Ranked variants of a minibinder against a Delftia DUF4123 protein

The target is a DUF4123 domain-containing protein from Delftia.

Target sequence: MPKLNPPALCLPGALQMARRAVLQKTAATYDGLLYAVVDAAADEHLHDALLAEPPQSGITCLYDGMPAARYARYAPYLLRVHAGSPLFQRWPLEGWQAHWGIFLISRLPAPALKRHLKRFLQARGDGGQRLWLRFYDPRVLPRLLAQFDPAHLGDWFRGHSILACLAPHPEGIWVGMAQRKFLDHVTGLARLDNRQWEVPSQ

Starting binder sequence: MHYYIDADGTAVPEDEAERLAAREVARRFPGRPPTFAELARLPPFAVRDEDGREIFFYSALTEDGVFLLFLRRPARR

Folding the sequences together gives this model.
């Protein structure tokens, strides 16, 4: 009988490499910067991990003022992805299933990208109160964007603000793209290992 | 005491959606309302209404606390 490789041969390492590769390939395809939005509410230890990020990550809370202080342990944080980020090093194996957040490809520097993203945090309830939309939850983003009409989708991707957005899924990754042919309605599925991930609104 | 639905300030416009959300929250937090931290960390969830439509709920923070928002989908059979 032929010898088979063990079923667990480098599976965590292969998965880690594949998940990193899809992010890096997408950024390269669009000639853009790779960012993440980390949802501190996803895990009680994420806020401490964010505080431990090196300065090169450029961590900034998407909330400003008193909400940023009050909700620090539950807030979304924008970071620039780089190889030295401990969060990014852990994300392919820990953050994917735990829904730590989403990835964005953009040519904007972080302050400009933050300004763009803040436009999508806010909505109004029936009583006029401000609501912070949870677009940065990878379980929410595909469904939320599926509710956007063409004008809102155009605003989300607006020019080069967001070239692609990626929502990790245990069996793959959802990819929304701002390609010219998809400016009307951008939804896309990419799977690690070339399997498709069904978008809930498709 | 829970903060996920506030009829005066909520973005949840339908009585059935509110009942389904309250039922699911009660199932997850039997015998007491969830705390702020529990609601803020609550995973999104989906239920089907009586027409078979999927209603997808997720938490959203406000200046006054945390609310459940929902998204509707066409029914699937």

Every structure and binding outcome described here is a computational prediction, and none has been measured.

1. The mutation F56T is predicted to weaken binding greatly. In the starting design, F56 sits on the binder's fourth strand and lies against target V140 and R143. With threonine there, the binder cannot be placed on the target with confidence. A phenyl ring can cover both a valine and the hydrocarbon stem of an arginine, and a short, polar side chain probably leaves that surface bare. The starting design remains the parent sequence.

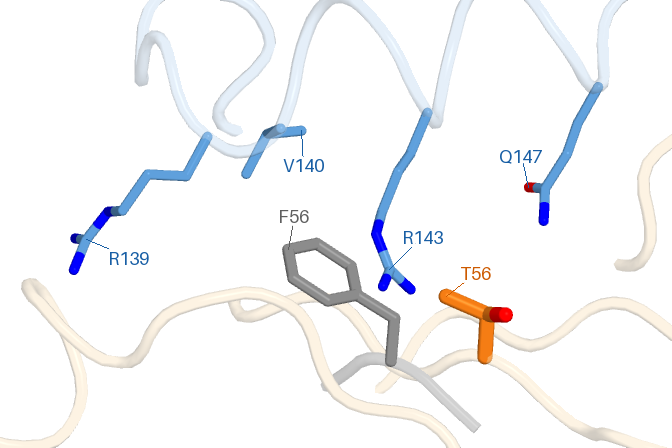
Binder mutation F56T beside target R139, V140, R143 and Q147, with the old side chain in gray, the new one in orange and the target's residues in blue. These views use one predicted model apiece and draw its polar contacts as dashes; the discussion ignores those that don't recur across predictions.

2. With L71Y, predicted affinity is much lower than for the parent sequence. Binder L71, on the fifth strand, fits against target R143, L144 and Q147, all in a helix. Tyrosine still meets L144 and Q147 but loses R143. The likely difficulty is shape, since a long, flat ring tipped with a hydroxyl cannot settle into the same space as a compact, branched leucine. L71 is retained.

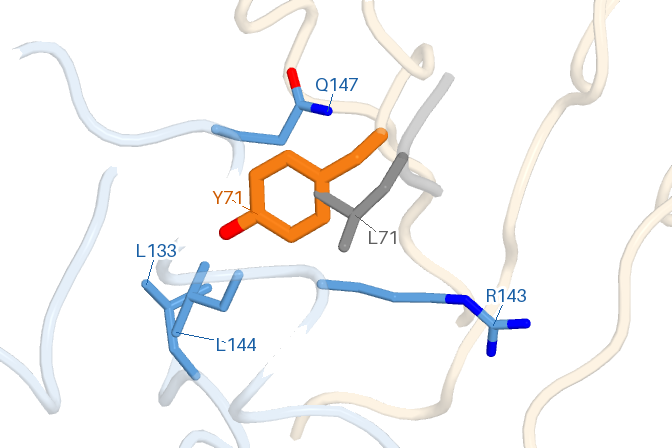
Binder mutation L71Y with target L133, R143, L144 and Q147.

3. The variant D8Y is predicted to improve binding. Binder D8 lies in a loop and has no consistent contact with the target, whereas tyrosine reaches target Q147. An aromatic ring offers a broad face to a glutamine side chain, so the gain plausibly comes from burying extra surface without giving up a contact at this position. The D8Y variant becomes the parent sequence.

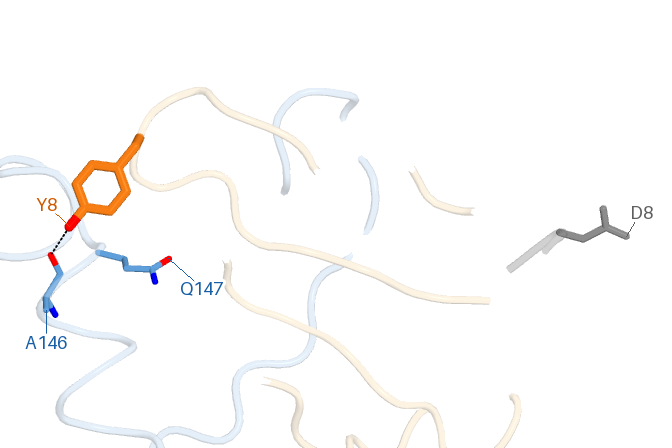
Binder mutation D8Y near target A146 and Q147, with the old binder superimposed on the new pose.

4. R41F, in the binder's second helix, is predicted to be strongly deleterious. In the parent sequence, R41 hydrogen-bonds to the backbone of target A40, A41 and D43 and rests against target A41, E44 and Y74, although the positive charge of target R73 is close by. The phenylalanine variant yields no reliable model of the complex. Arginine can donate hydrogen bonds to several backbone carbonyls at once, and a phenyl ring cannot, which probably accounts for the loss. The mutation is dropped.

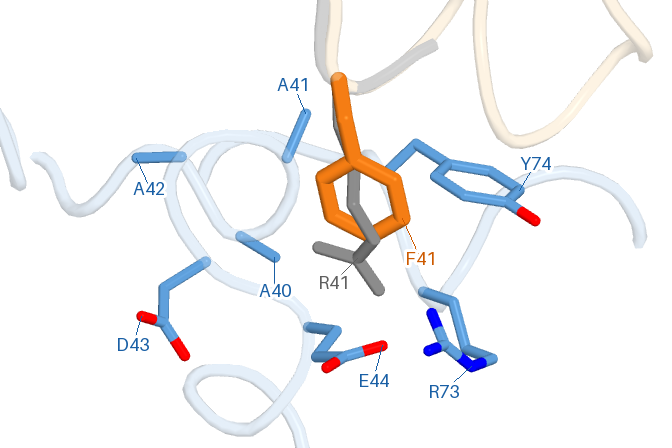
Binder mutation R41F among target A40, A41, D43, E44, R73 and Y74.

5. Predicted affinity is higher with L69V. This fifth-strand position only grazes target W132, whether it holds leucine or valine, so its own contacts do not explain the result. The difference appears nearby, where binder A60 and F67 now both lie against W132. The smaller side chain may let these neighbors settle onto the tryptophan in this particular sequence. L69V joins D8Y in the parent sequence.

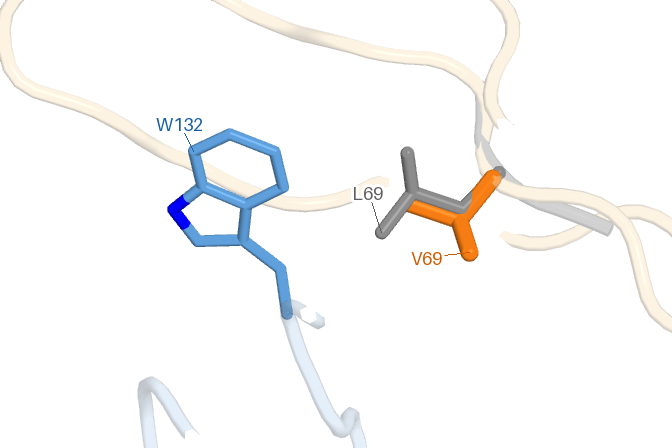
Binder mutation L69V next to target W132.

6. The variant R41A is predicted to impair binding. Binder R41 here hydrogen-bonds to the backbone of target A40 and A41 and leans on target A41, E44 and Y74. The new alanine keeps only a faint contact with target A41, and the binder shifts on the target. Any relief from removing a positive charge near target R73 seems to be outweighed by the lost reach and hydrogen bonds. The parent sequence keeps R41.

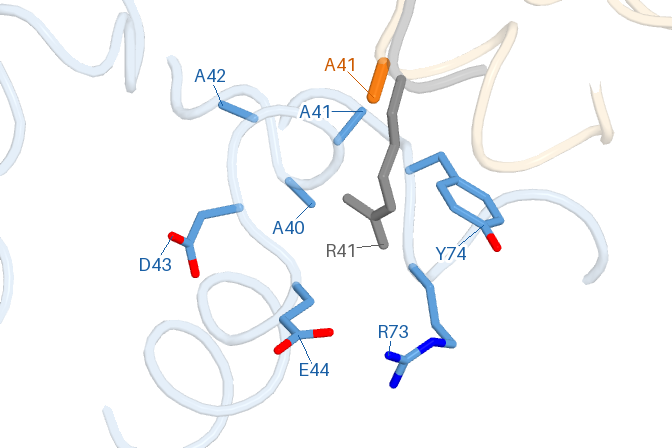
Binder mutation R41A with target A40, A41, E44, R73 and Y74.

7. R41F, now made in the parent sequence that carries V69, is predicted to weaken binding severely. This time the complex can be interpreted: phenylalanine lies against target A41, E44 and Y74, just as arginine does, but the hydrogen bonds to the target backbone are gone. Because the neighbors are the same, the comparison suggests that filling the space is insufficient and that the polar end of arginine matters. The parent sequence is unchanged.

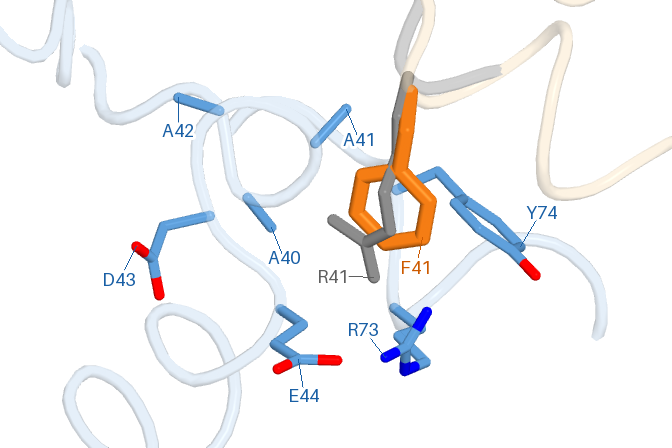
Binder mutation R41F shown against target A40, A41, E44, R73 and Y74.

8. The mutation A7V is predicted to be roughly neutral. Binder A7 sits in a loop at the margin of target L131, and valine makes the same marginal contact. Added hydrophobic bulk generally helps only when it becomes buried, and here the larger side chain appears neither to bury much nor to obstruct anything. A7V is not carried forward.

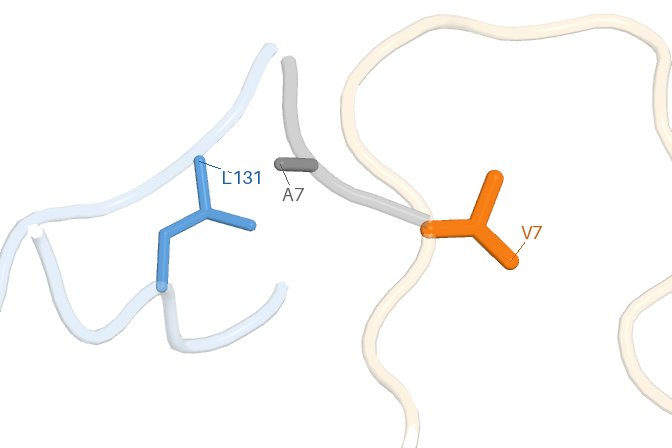
Binder mutation A7V beside target L131.

9. The F56E variant is far inferior by the score. The parent's ring covers target V140 and R143, while the glutamate variant has no dependable placement on the target. A negative charge might look like a natural partner for R143, but it also puts a carboxylate next to a nonpolar valine. Together with F56T, this suggests that the site needs a large hydrophobic surface more than a complementary charge. F56 stays.

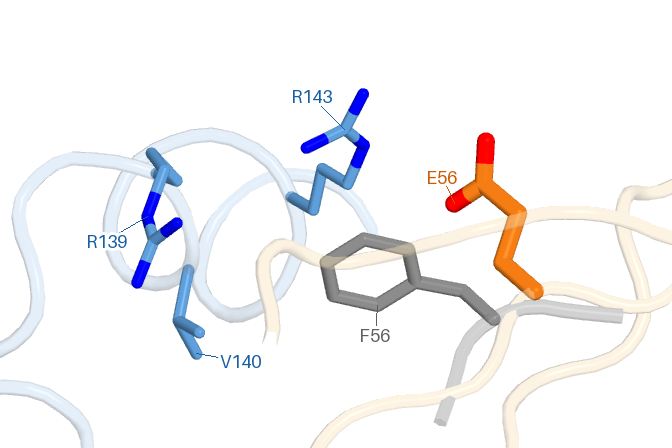
Binder mutation F56E with target R139, V140 and R143.

10. Y58N is predicted to impair binding greatly. Binder Y58, on the fourth strand, lays its ring against target R134 and V140 and hydrogen-bonds to the backbone of target W132. With asparagine, the position of the binder becomes uncertain. Asparagine can form hydrogen bonds, but it is much shorter and lacks the ring that, alongside binder F56, covers V140. Loss of that cover is a likely cause, and the parent sequence keeps Y58.

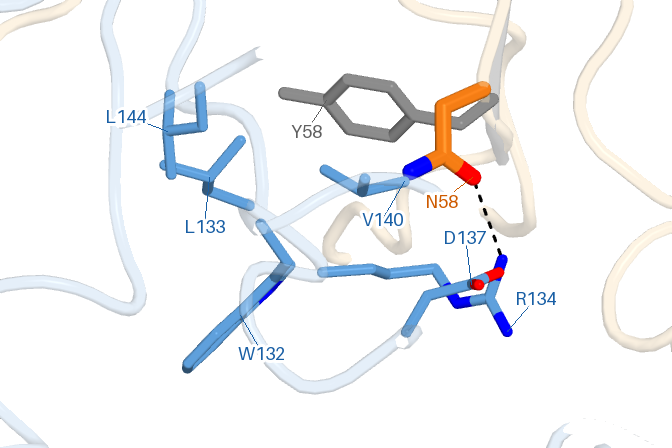
Binder mutation Y58N among target W132, L133, R134 and V140.

11. When F56T is made in the current parent sequence, predicted affinity is again much lower. Here the threonine can be located, and it hydrogen-bonds to target R143, but the ring's nonpolar contacts with target V140 and R143 are lost. A hydrogen bond near the surface must compete with water, so it is probably poor compensation for a buried aromatic face. The variant is set aside.

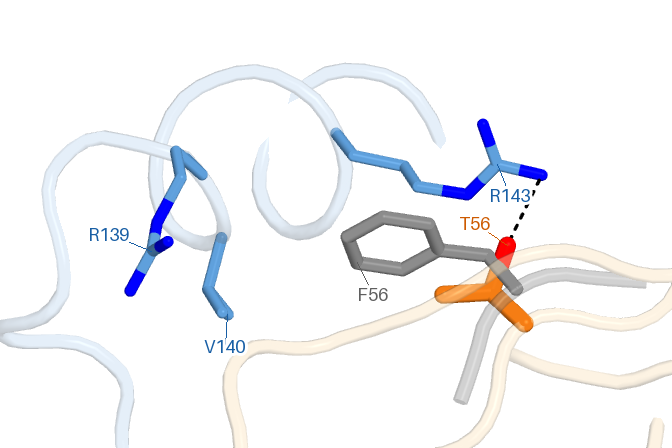
Binder mutation F56T facing target R139, V140 and R143.

12. The combination of D6L, G65K, F67N and R72I is predicted to be deleterious. On the binder's first strand, L6 makes fuller contact with target L131 than aspartate did, and in a loop the backbone of I72 gains a hydrogen bond to target Q147, which R72 only brushed. Loop residue K65, like the glycine before it, hardly reaches target Y71. On the fifth strand, N67 gives up most of the contact that F67 had with target W132. Elsewhere, binder L61 loses target Y74, and the backbone of binder T62 loses its hydrogen bond to target Y71. The losses seem to outweigh the gains, but no single mutation can be blamed, and none is kept.

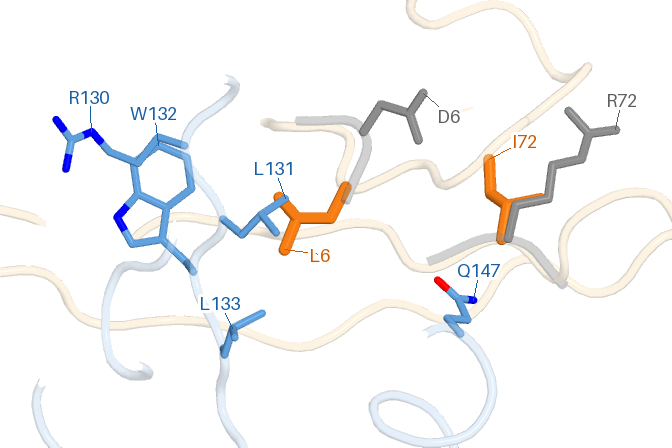
Binder mutations D6L and R72I with target R130, L131, W132, L133 and Q147.

13. A variant carrying D6Y, F36M, S59D and A60N is predicted to weaken binding sharply. In the parent sequence, D6 is at the edge of target L131, and F36 on the second helix rests against target Y71 and Y74. On the fourth strand, the backbone of S59 hydrogen-bonds to target R134, and A60 meets target W132. The variant gives no trustworthy complex, so its new contacts cannot be read. Removing a ring from beside the tyrosines or pressing a larger polar group against the tryptophan could each be costly, but the effects cannot be separated. The parent sequence stands.

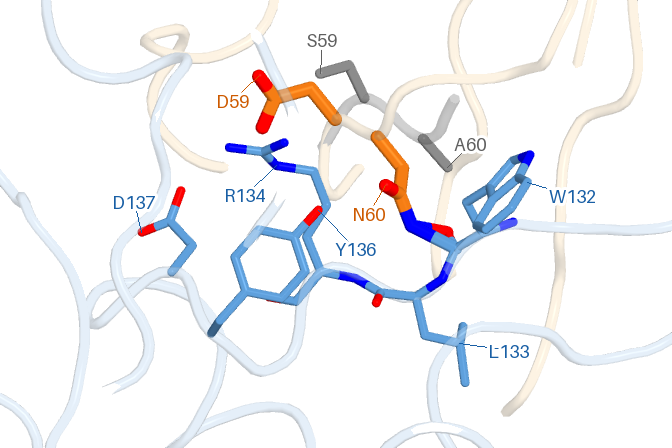
Binder mutations A60N and S59D near target W132, L133, R134, Y136 and D137.

14. Together, H2L, Y58F, F67S and V69L are predicted to strengthen binding. Binder position 2, in a loop, has no lasting target contact before or after. F58 lacks the hydroxyl that bonded to the backbone of target W132, but its ring stays on target V140 and meets target L133 in place of R134. S67 loses the contact of F67 with W132 and only skims target L131. L69, which restores the starting residue, lightly touches target L131 and L133 instead of W132. The binder as a whole shifts, and its N-terminal segment engages: Y3 lies against target L131, while Y4 and the backbone of I5 hydrogen-bond to target Q147. In exchange, binder P44 leaves target V140, binder A60 leaves W132, and the S59 backbone loses its bond to R134. The gain may come from this new seating, and it cannot be assigned to any one mutation. The return to leucine suggests that the earlier advantage of V69 depended on its surroundings, perhaps on F67. This variant becomes the parent sequence.

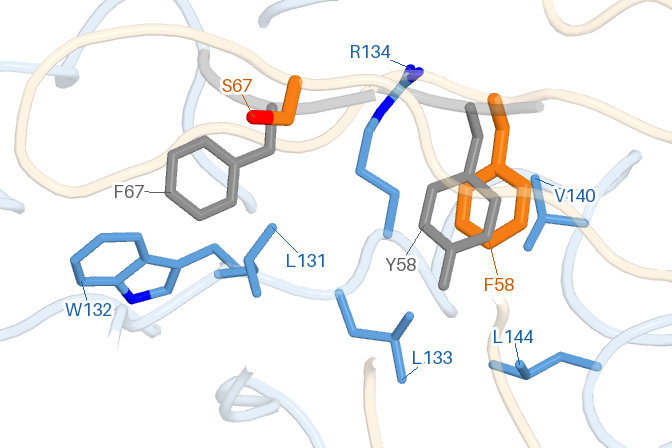
Binder mutations Y58F and F67S with target L131, W132, L133, R134 and V140.

15. With R41I, predicted affinity is lower. In the parent sequence, R41 hydrogen-bonds to the backbone of target A40, A41 and R73 and lies along target A41, E44 and Y74. Isoleucine keeps only the contact with Y74. Like alanine and phenylalanine, it has no side-chain donor for the target's carbonyls, which is probably the shared weakness of these replacements. R41 is retained.

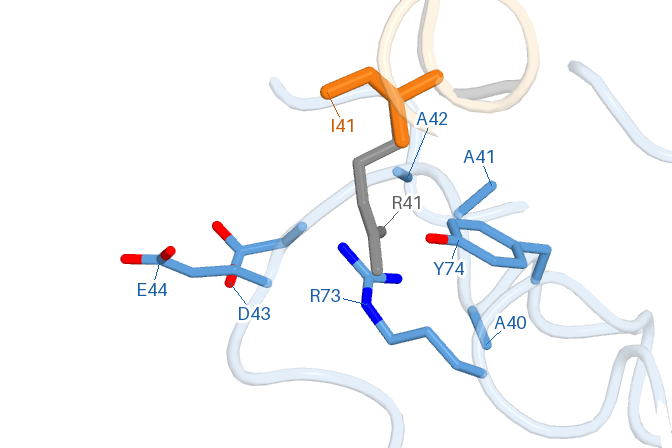
Binder mutation R41I among target A40, A41, E44, R73 and Y74.

The highest-ranked design is variant 14, whose predicted affinity is far higher than that of the start and whose interface is modelled with confidence. It differs from the starting sequence by H2L, D8Y, Y58F and F67S.

Final binder sequence: MLYYIDAYGTAVPEDEAERLAAREVARRFPGRPPTFAELARLPPFAVRDEDGREIFFFSALTEDGVSLLFLRRPARR

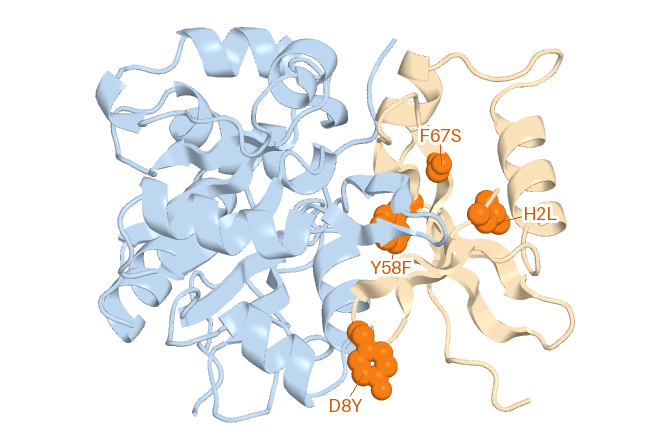
The whole final complex, with the target in pale blue, the binder in pale orange and the side chains that differ from the start as orange spheres.

Against this target, the predictions favor hydrophobic cover for the helical surface formed by target V140, R143 and L144. On the binder, that means phenylalanine at 56, an aromatic ring at 58 and leucine at 71. Either tyrosine or phenylalanine can serve at 58, although phenylalanine is seen only alongside other mutations. At a second patch, the predictions favor arginine at binder position 41, which lies against target Y74 while donating hydrogen bonds to the target backbone around A40 and A41.

Other contacts support these in the final model, though no variant tests them alone. Binder F36 meets target Y71 and Y74, binder L61 pairs its backbone with that of target W132, and binder E54 and E63 form salt bridges with target R143 and R130, respectively. The N-terminal region widens the interface, and tyrosine is favored over aspartate at binder position 8, where it ends up against target D149. The preference at binder position 69 appears to depend on context.

The predictions disfavor short polar or acidic residues at binder position 56, asparagine at 58, a bulky tyrosine at 71, and nonpolar replacements for R41, whether small or large. Overall, they favor keeping the central rings and the arginine's hydrogen bonds while adding contact around the edge of the interface.